# Design review: a minibinder against Bacteroidia chorismate mutase

Target, chorismate mutase from Bacteroidia: MELKLQKTPQECVRKEEVRDEIDRIDRTIMELFALRFEYVKAIVQFKHDHHAIVAQDRKDHVIDKRAEWARELGLDPQTFADMYRLLIDSNIQKELALLNQLNS

Starting binder: DDFAIEKFKKIAKELAEVAGEEDPDFKEFIAAGKRYARAVENDDFEEAMESAKRARRAVKKIVAKFDVSEELKSRAYGISLLMAFEVEEKKARQ

The two are predicted to dock like this:
Amino acid sequence: MELKLQKTPQECVRKEEVRDEIDRIDRTIMELFALRFEYVKAIVQFKHDHHAIVAQDRKDHVIDKRAEWARELGLDPQTFADMYRLLIDSNIQKELALLNQLNS
Amino acid sequence: DDFAIEKFKKIAKELAEVAGEEDPDFKEFIAAGKRYARAVENDDFEEAMESAKRARRAVKKIVAKFDVSEELKSRAYGISLLMAFEVEEKKARQ
């Protein structure tokens, strides 16, 4: 995946130009999330029961680490902690629902 | 798509070494995998999910009968969740 910006923030003279560059960035971010999801799928083969799916210690570690990365990059740590919590919890709930179907 | 089937085939080879190819529960495991593959090819998500359930039940019987390592036991159970996950992902893309 390739990110090619047209103008720096300093070069933009209209808000539409800034928005266009943000759109390009956000498209690349979404492509990276899609790639990330391929690995989220791959690890499902190792989630044999409820405890393996919930993975509370790993979940907490990942959320904390993403907040730390956000801080290091000058971004709001809580915003990115909340974002990754949403992403992780959504997937865990899906996997638990499927496990319940498999056990019924 | 092919990911779950590829992993299923690997598990099947390892279970065959433990249970033997003529074991009726192993045969059911294989039959479930074949049903799953056909169901996914035909976008029959209900049959694909039922096939994943059958595969999991077969694994339970195999591990109750034979001495299966904890590592293989974990992956053998995990394959049915992967199969179910793939069904839901394909269904969501319809």

All structures and binding outcomes here were predicted, and none was measured.

## Round 1: L81G

Predicted affinity was compromised by L81G relative to the starting binder, the initial reference. Binder L81, on helix 4, had nestled among target V44, K47, I53, L98, L99 and L102. Glycine only grazed V44 and L102, probably leaving this largely hydrophobic patch unfilled.

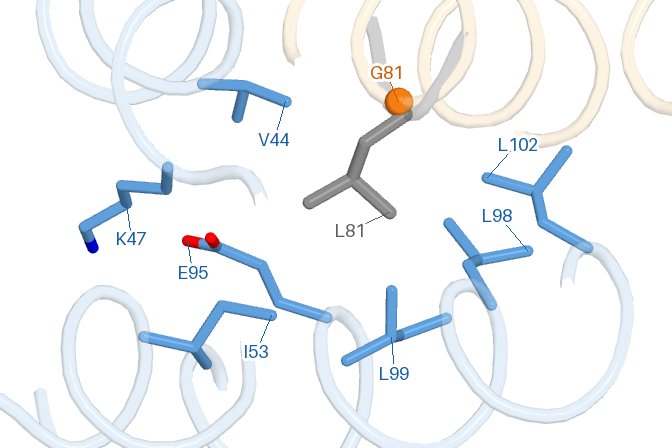
L81G among target V44, I53, L98, L99 and L102, with the old side chain gray, the new one orange and target residues blue. The close-ups each come from a single predicted structure, whose polar contacts are dashed; the text goes by what most predictions agree on, which may be fewer bonds.

## Round 2: S80W

With S80W, computed affinity fell far below the reference. The small helix 4 serine had rested against target L102, and the variant could not be placed reliably. Tryptophan may have been too bulky there.

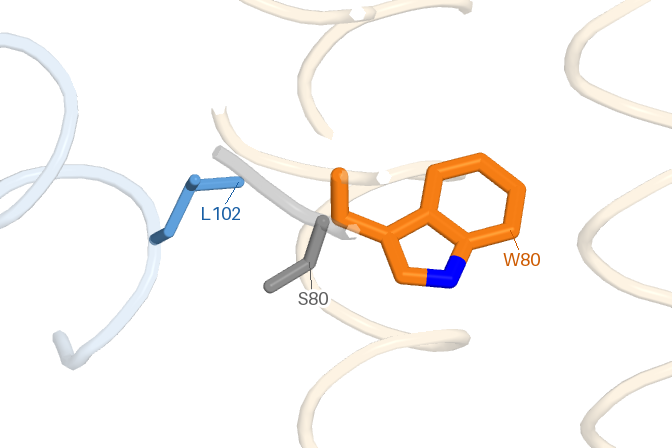
S80W beside target L102.

## Round 3: L82F, F85K, E86Y

Against the reference, the L82F/F85K/E86Y variant lost heavily on predicted affinity. On helix 4, F82 added contact with target K41, while Y86 found no stable partner. Binder K85 gained a hydrogen bond to target N91 and a salt bridge to E95. Burying its charge beside target F37, V44 and L98 may have outweighed those gains, although no mutation was isolated.

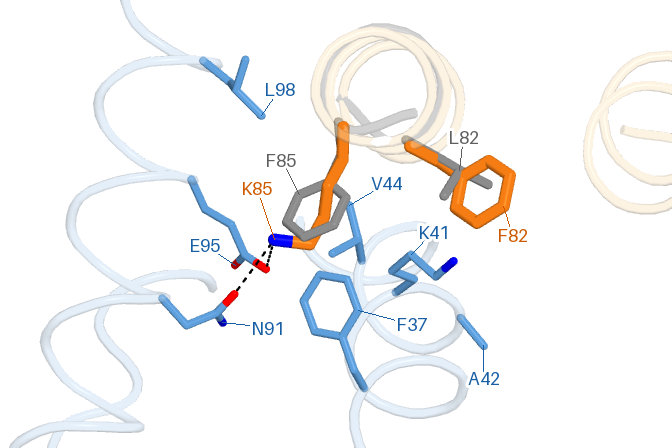
F85K and L82F with target F37, K41, V44, N91, E95 and L98.

## Round 4: R75Y, A84L, F85L

Modeling suggested that R75Y, A84L and F85L together greatly loosened binding. In the reference, helix 4 had set R75 against target F46, A84 against L98 and L102, and F85 against the patch around F37. The variant had no dependable pose to explain the loss.

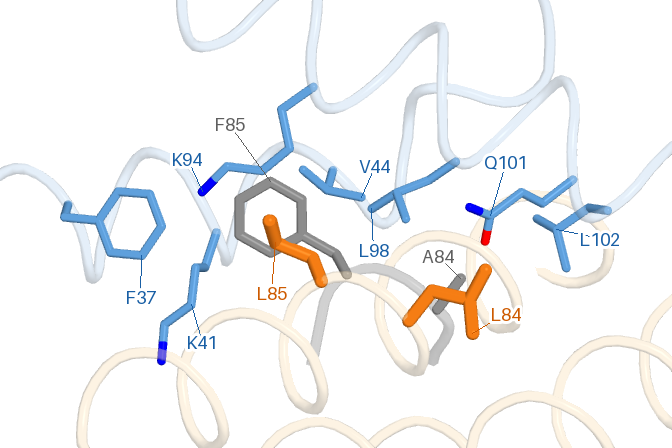
F85L and A84L with target F37, V44, L98 and L102.

## Round 5: R56T, E88Y, E89L

With R56T, E88Y and E89L, the binder's predicted hold loosened sharply. Binder R56, on helix 3, had hydrogen-bonded to the target's H48 backbone and N103, while E88 and E89 had touched target L98 and F37, respectively. Threonine was probably too short for those bonds, but the variant's placement was uncertain.

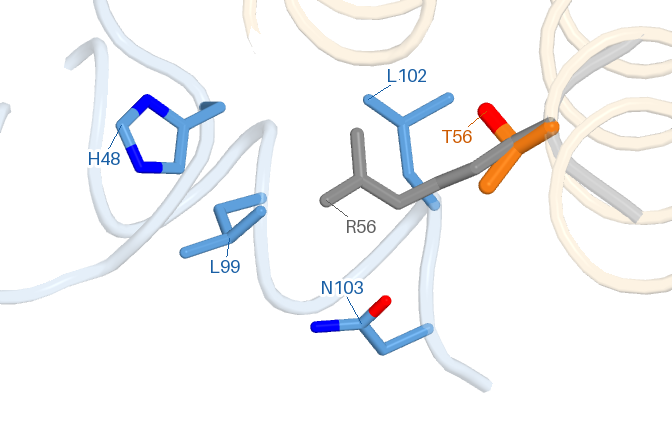
R56T, laid onto the reference pose, near target H48, L102 and N103.

## Round 6: S74T

S74T was predicted to benefit binding and became the reference. The helix 4 serine had hydrogen-bonded to target H48. Threonine gave up that bond but lay against both F46 and H48 of the target, suggesting that an extra methyl group beside these rings was worth more.

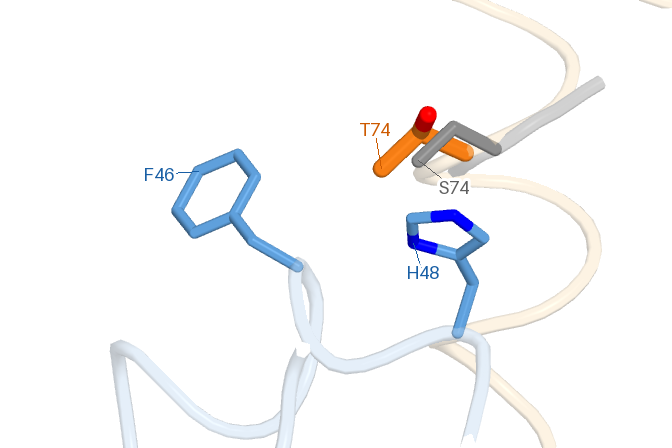
S74T beside target F46 and H48.

## Round 7: F3E, S80V, E86Q

Predicted affinity was severely compromised by F3E, S80V and E86Q. Binder position 3, on helix 1, lost its packing against target A42, and position 86 lost the salt bridge it made to target K41 in the reference. V80 still touched target L102, but contacts with F46 and the H48 backbone disappeared elsewhere, so several losses probably added up.

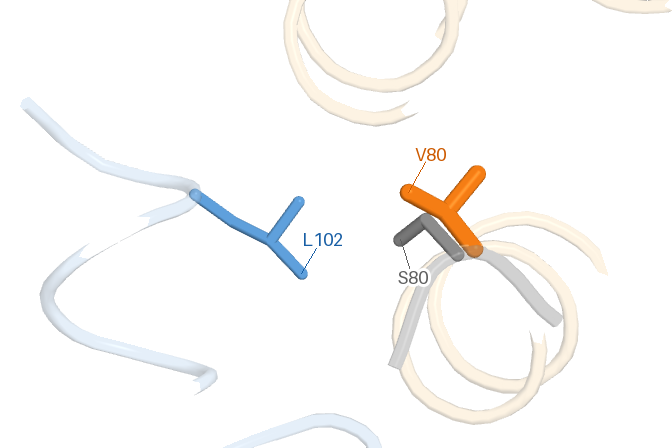
S80V beside target L102.

## Round 8: K7Q, E50R, E89Q

With K7Q, E50R and E89Q, computed affinity roughly matched the reference, which was retained. Binder Q7 still met target Q45, and position 50 remained without a lasting contact. Q89 replaced a salt bridge to target K41 with a hydrogen bond and packing, apparently an even trade.

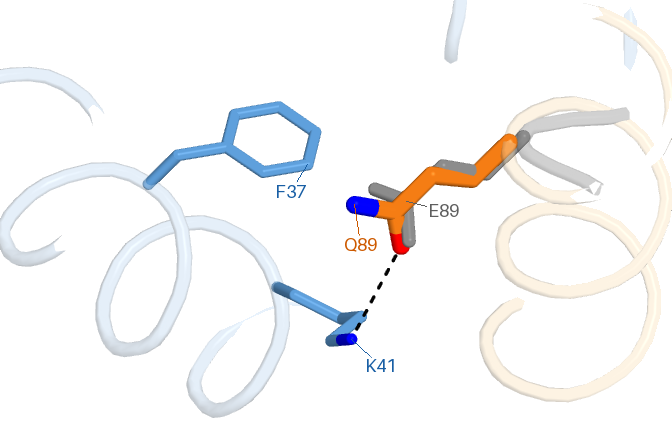
E89Q beside target F37 and K41.

## Round 9: R75P, E86D, E88L

The R75P/E86D/E88L variant lost to the reference on predicted affinity. Binder D86 preserved the salt bridge to target K41, and L88 stayed against target L98. P75 gave up contact with target F46 and, lacking a backbone NH, may also have disturbed helix 4.

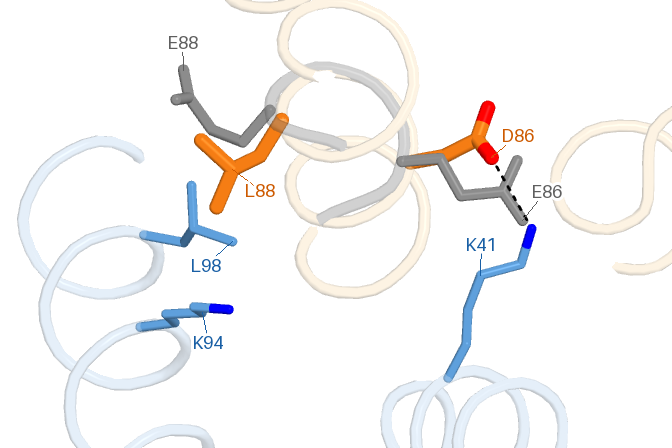
E88L and E86D with target K41, K94 and L98.

## Round 10: K7R, M49L, T74S

The modeled complex suggested that K7R, M49L and T74S loosened binding. Binder R7 kept contact with target Q45, and position 49 on helix 3 stayed marginal. S74 hydrogen-bonded to target H48 and the F46 backbone but no longer packed against F46, consistent with the preference for threonine in round 6.

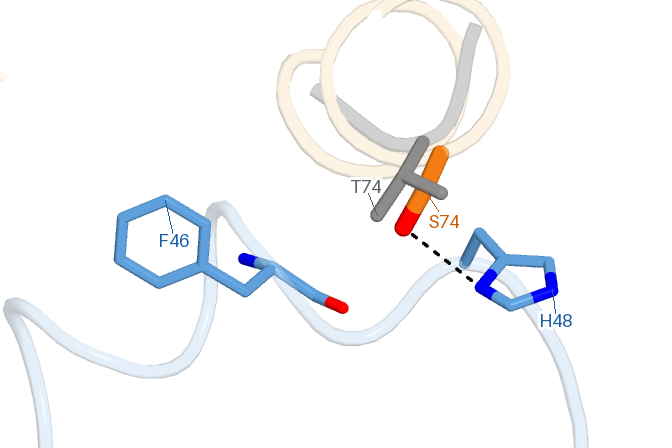
T74S beside target F46 and H48.

## Round 11: F3D, A52V, E89W

With F3D, A52V and E89W, the expected hold on the target weakened greatly. Binder V52, on helix 3, gained packing against target L102, but D3 let go of target A42 and W89 forfeited the salt bridge to target K41. As in round 7, an acidic residue at position 3 accompanied a large loss without being tested alone.

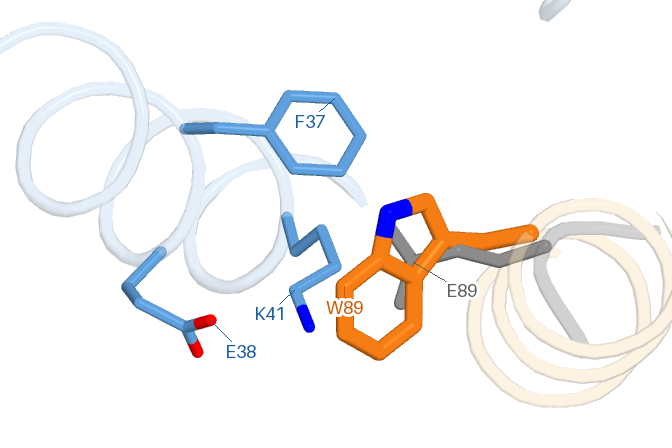
E89W near target F37, E38 and K41.

## Round 12: K65R, T74S, F85M

Together, K65R, T74S and F85M were predicted to be detrimental to binding. Binder position 65 had no stable target partner before or after. S74 again traded packing against target F46 for hydrogen bonds, and M85 no longer reached target K94. The serine reversion alone might have accounted for the decline.

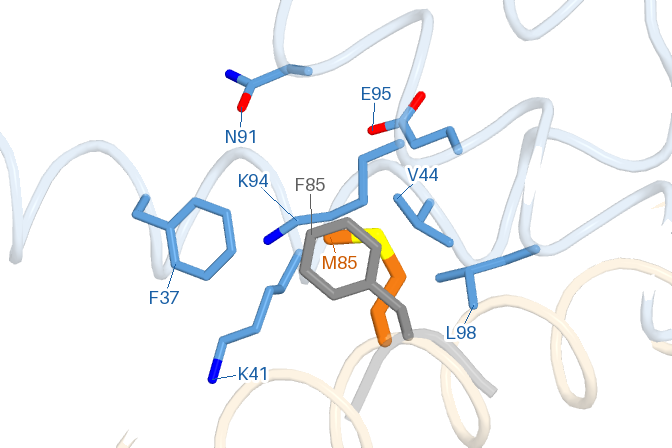
F85M among target F37, K41, V44, K94 and L98.

## Round 13: K7Q, I79V, S80T

Predicted affinity improved with K7Q, I79V and S80T, and all three entered the reference. Binder Q7 lay against target Q45 as lysine had, and position 79 still only brushed it. T80 touched target L102 more lightly than serine had. These contacts did not explain the gain.

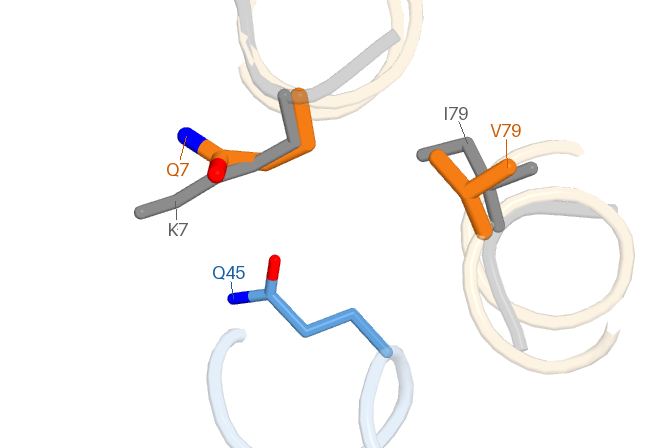
K7Q and I79V beside target Q45.

## Round 14: K61R, K73F, E89Q

With K61R, K73F and E89Q, computed affinity was about level with the reference, so none was kept. Binder F73, on helix 4, made a new contact with target H48 while T74 lost its own. Q89 stayed against target F37 but dropped the reference's salt bridge to target K94, and position 61 remained unengaged. Gains and losses may have canceled.

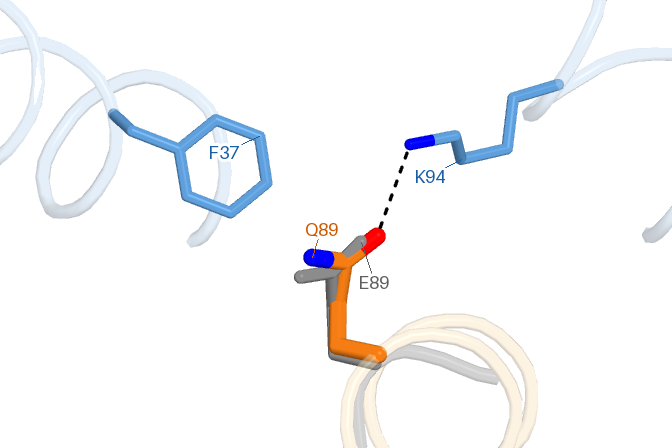
E89Q near target F37 and K94.

## Round 15: K73F, F85L, E89Q

The K73F/F85L/E89Q variant won on predicted affinity and became the reference. Binder F73 again met target H48, L85 kept phenylalanine's target partners except E95, and Q89 hydrogen-bonded to target K41. Comparison with round 14 pointed to F85L, whose smaller side chain perhaps let Q89 approach K41, although K61R was also absent here.

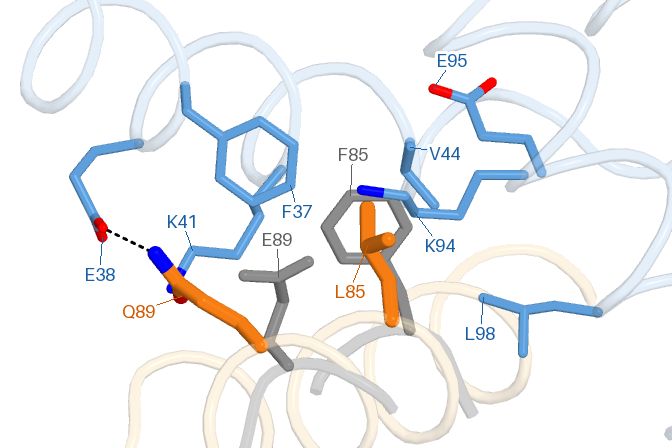
F85L and E89Q with target F37, K41, V44, K94 and L98.

## Round 16: M49Y, K53Q, R56L

Modeling indicated that M49Y, K53Q and R56L, all on helix 3, loosened binding greatly. Y49 gained packing against target Q101, and Q53 added hydrogen bonds to target Q101 and S104. L56 still touched target L102 but lost arginine's bonds to the H48 backbone and N103, which the new contacts apparently could not replace.

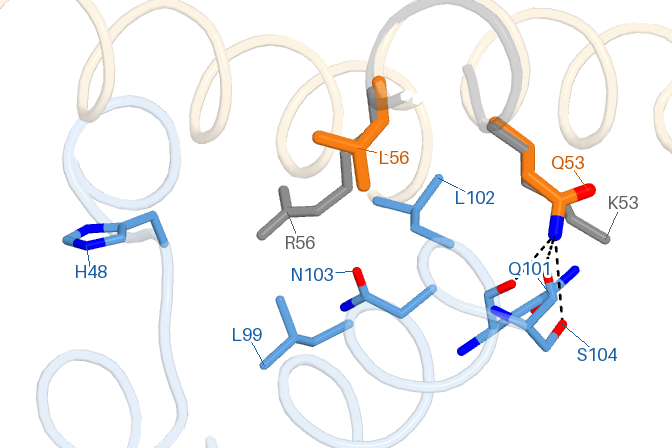
K53Q and R56L with target H48, Q101, L102, N103 and S104.

## Round 17: M49T, A52F, L81V

With M49T, A52F and L81V, the predicted hold became far weaker, and no reliable pose emerged. Binder M49 and A52 had only skimmed the target near L102, whereas L81 had filled its hydrophobic patch. A shorter side chain at 81 and crowding at 52 were both plausible causes.

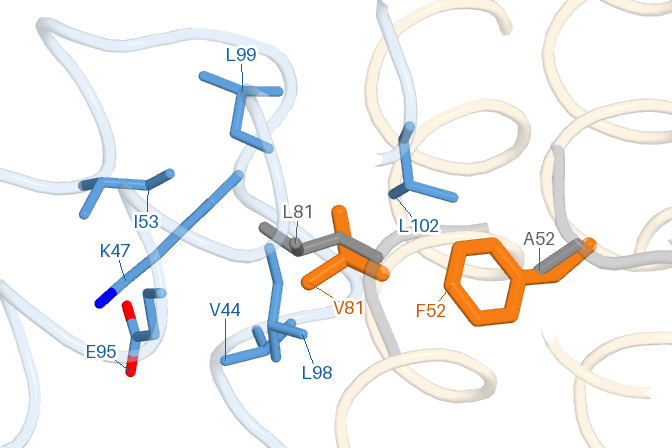
L81V and A52F, laid onto the reference pose, near target V44, I53, L98, L99 and L102.

## Round 18: M49Y, Y77D, A84Y

M49Y, Y77D and A84Y were predicted to be highly detrimental together. Binder M49 had been peripheral, Y77 had leaned on target H48, and A84 had fitted against target L98 and L102. Removing a ring at 77 or forcing one in at 84 could have hurt, but the modeled placement was too uncertain to tell.

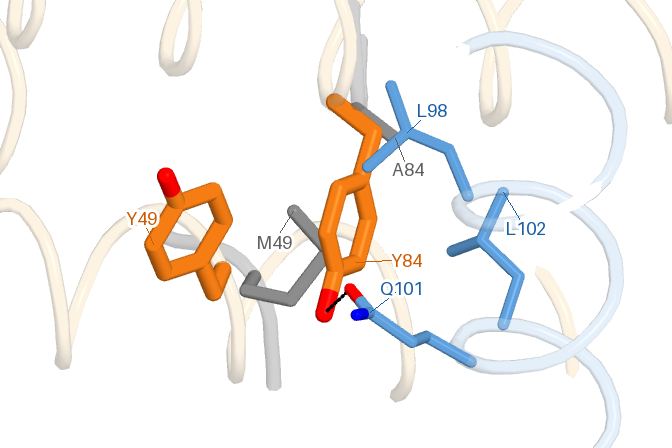
A84Y and M49Y near target L98, Q101 and L102.

## The best design and what the target wants

The round 15 design was the best overall, with far better predicted binding than the start. It carried K7Q, K73F, S74T, I79V, S80T, F85L and E89Q.

Final binder: DDFAIEQFKKIAKELAEVAGEEDPDFKEFIAAGKRYARAVENDDFEEAMESAKRARRAVKKIVAKFDVSEELFTRAYGVTLLMALEVEQKKARQ

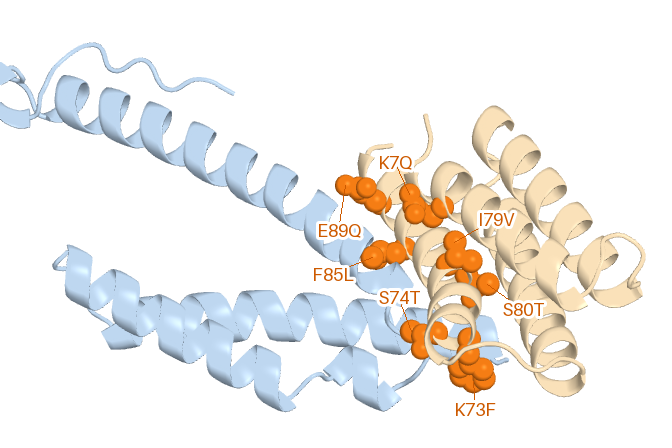
The final complex, with the target pale blue, the binder pale orange and side chains that differ from the start as orange spheres.

The predictions favored a hydrophobic center on binder helix 4: L81 against target V44, I53, L98, L99 and L102, with L85 extending toward F37 and a small A84 alongside. At one end, binder F73, T74, R75 and Y77 covered target F46 and H48, with threonine preferred over serine at 74. At the other, polar E86 and Q89 engaged target K41. From helix 3, the long R56 supplied hydrogen bonds to the target's H48 backbone and N103, while F3 and Q7 on helix 1 met target A42 and Q45.

Single mutations argued against glycine at binder position 81 and tryptophan at 80. Less directly, because the mutations came in groups, the predictions disfavored acids at 3 or 77, lysine at 85, proline at 75, bulk at 52 or 84, and replacing R56. Extra hydrogen bonds did not by themselves improve predicted binding when existing packing or polar anchors were given up.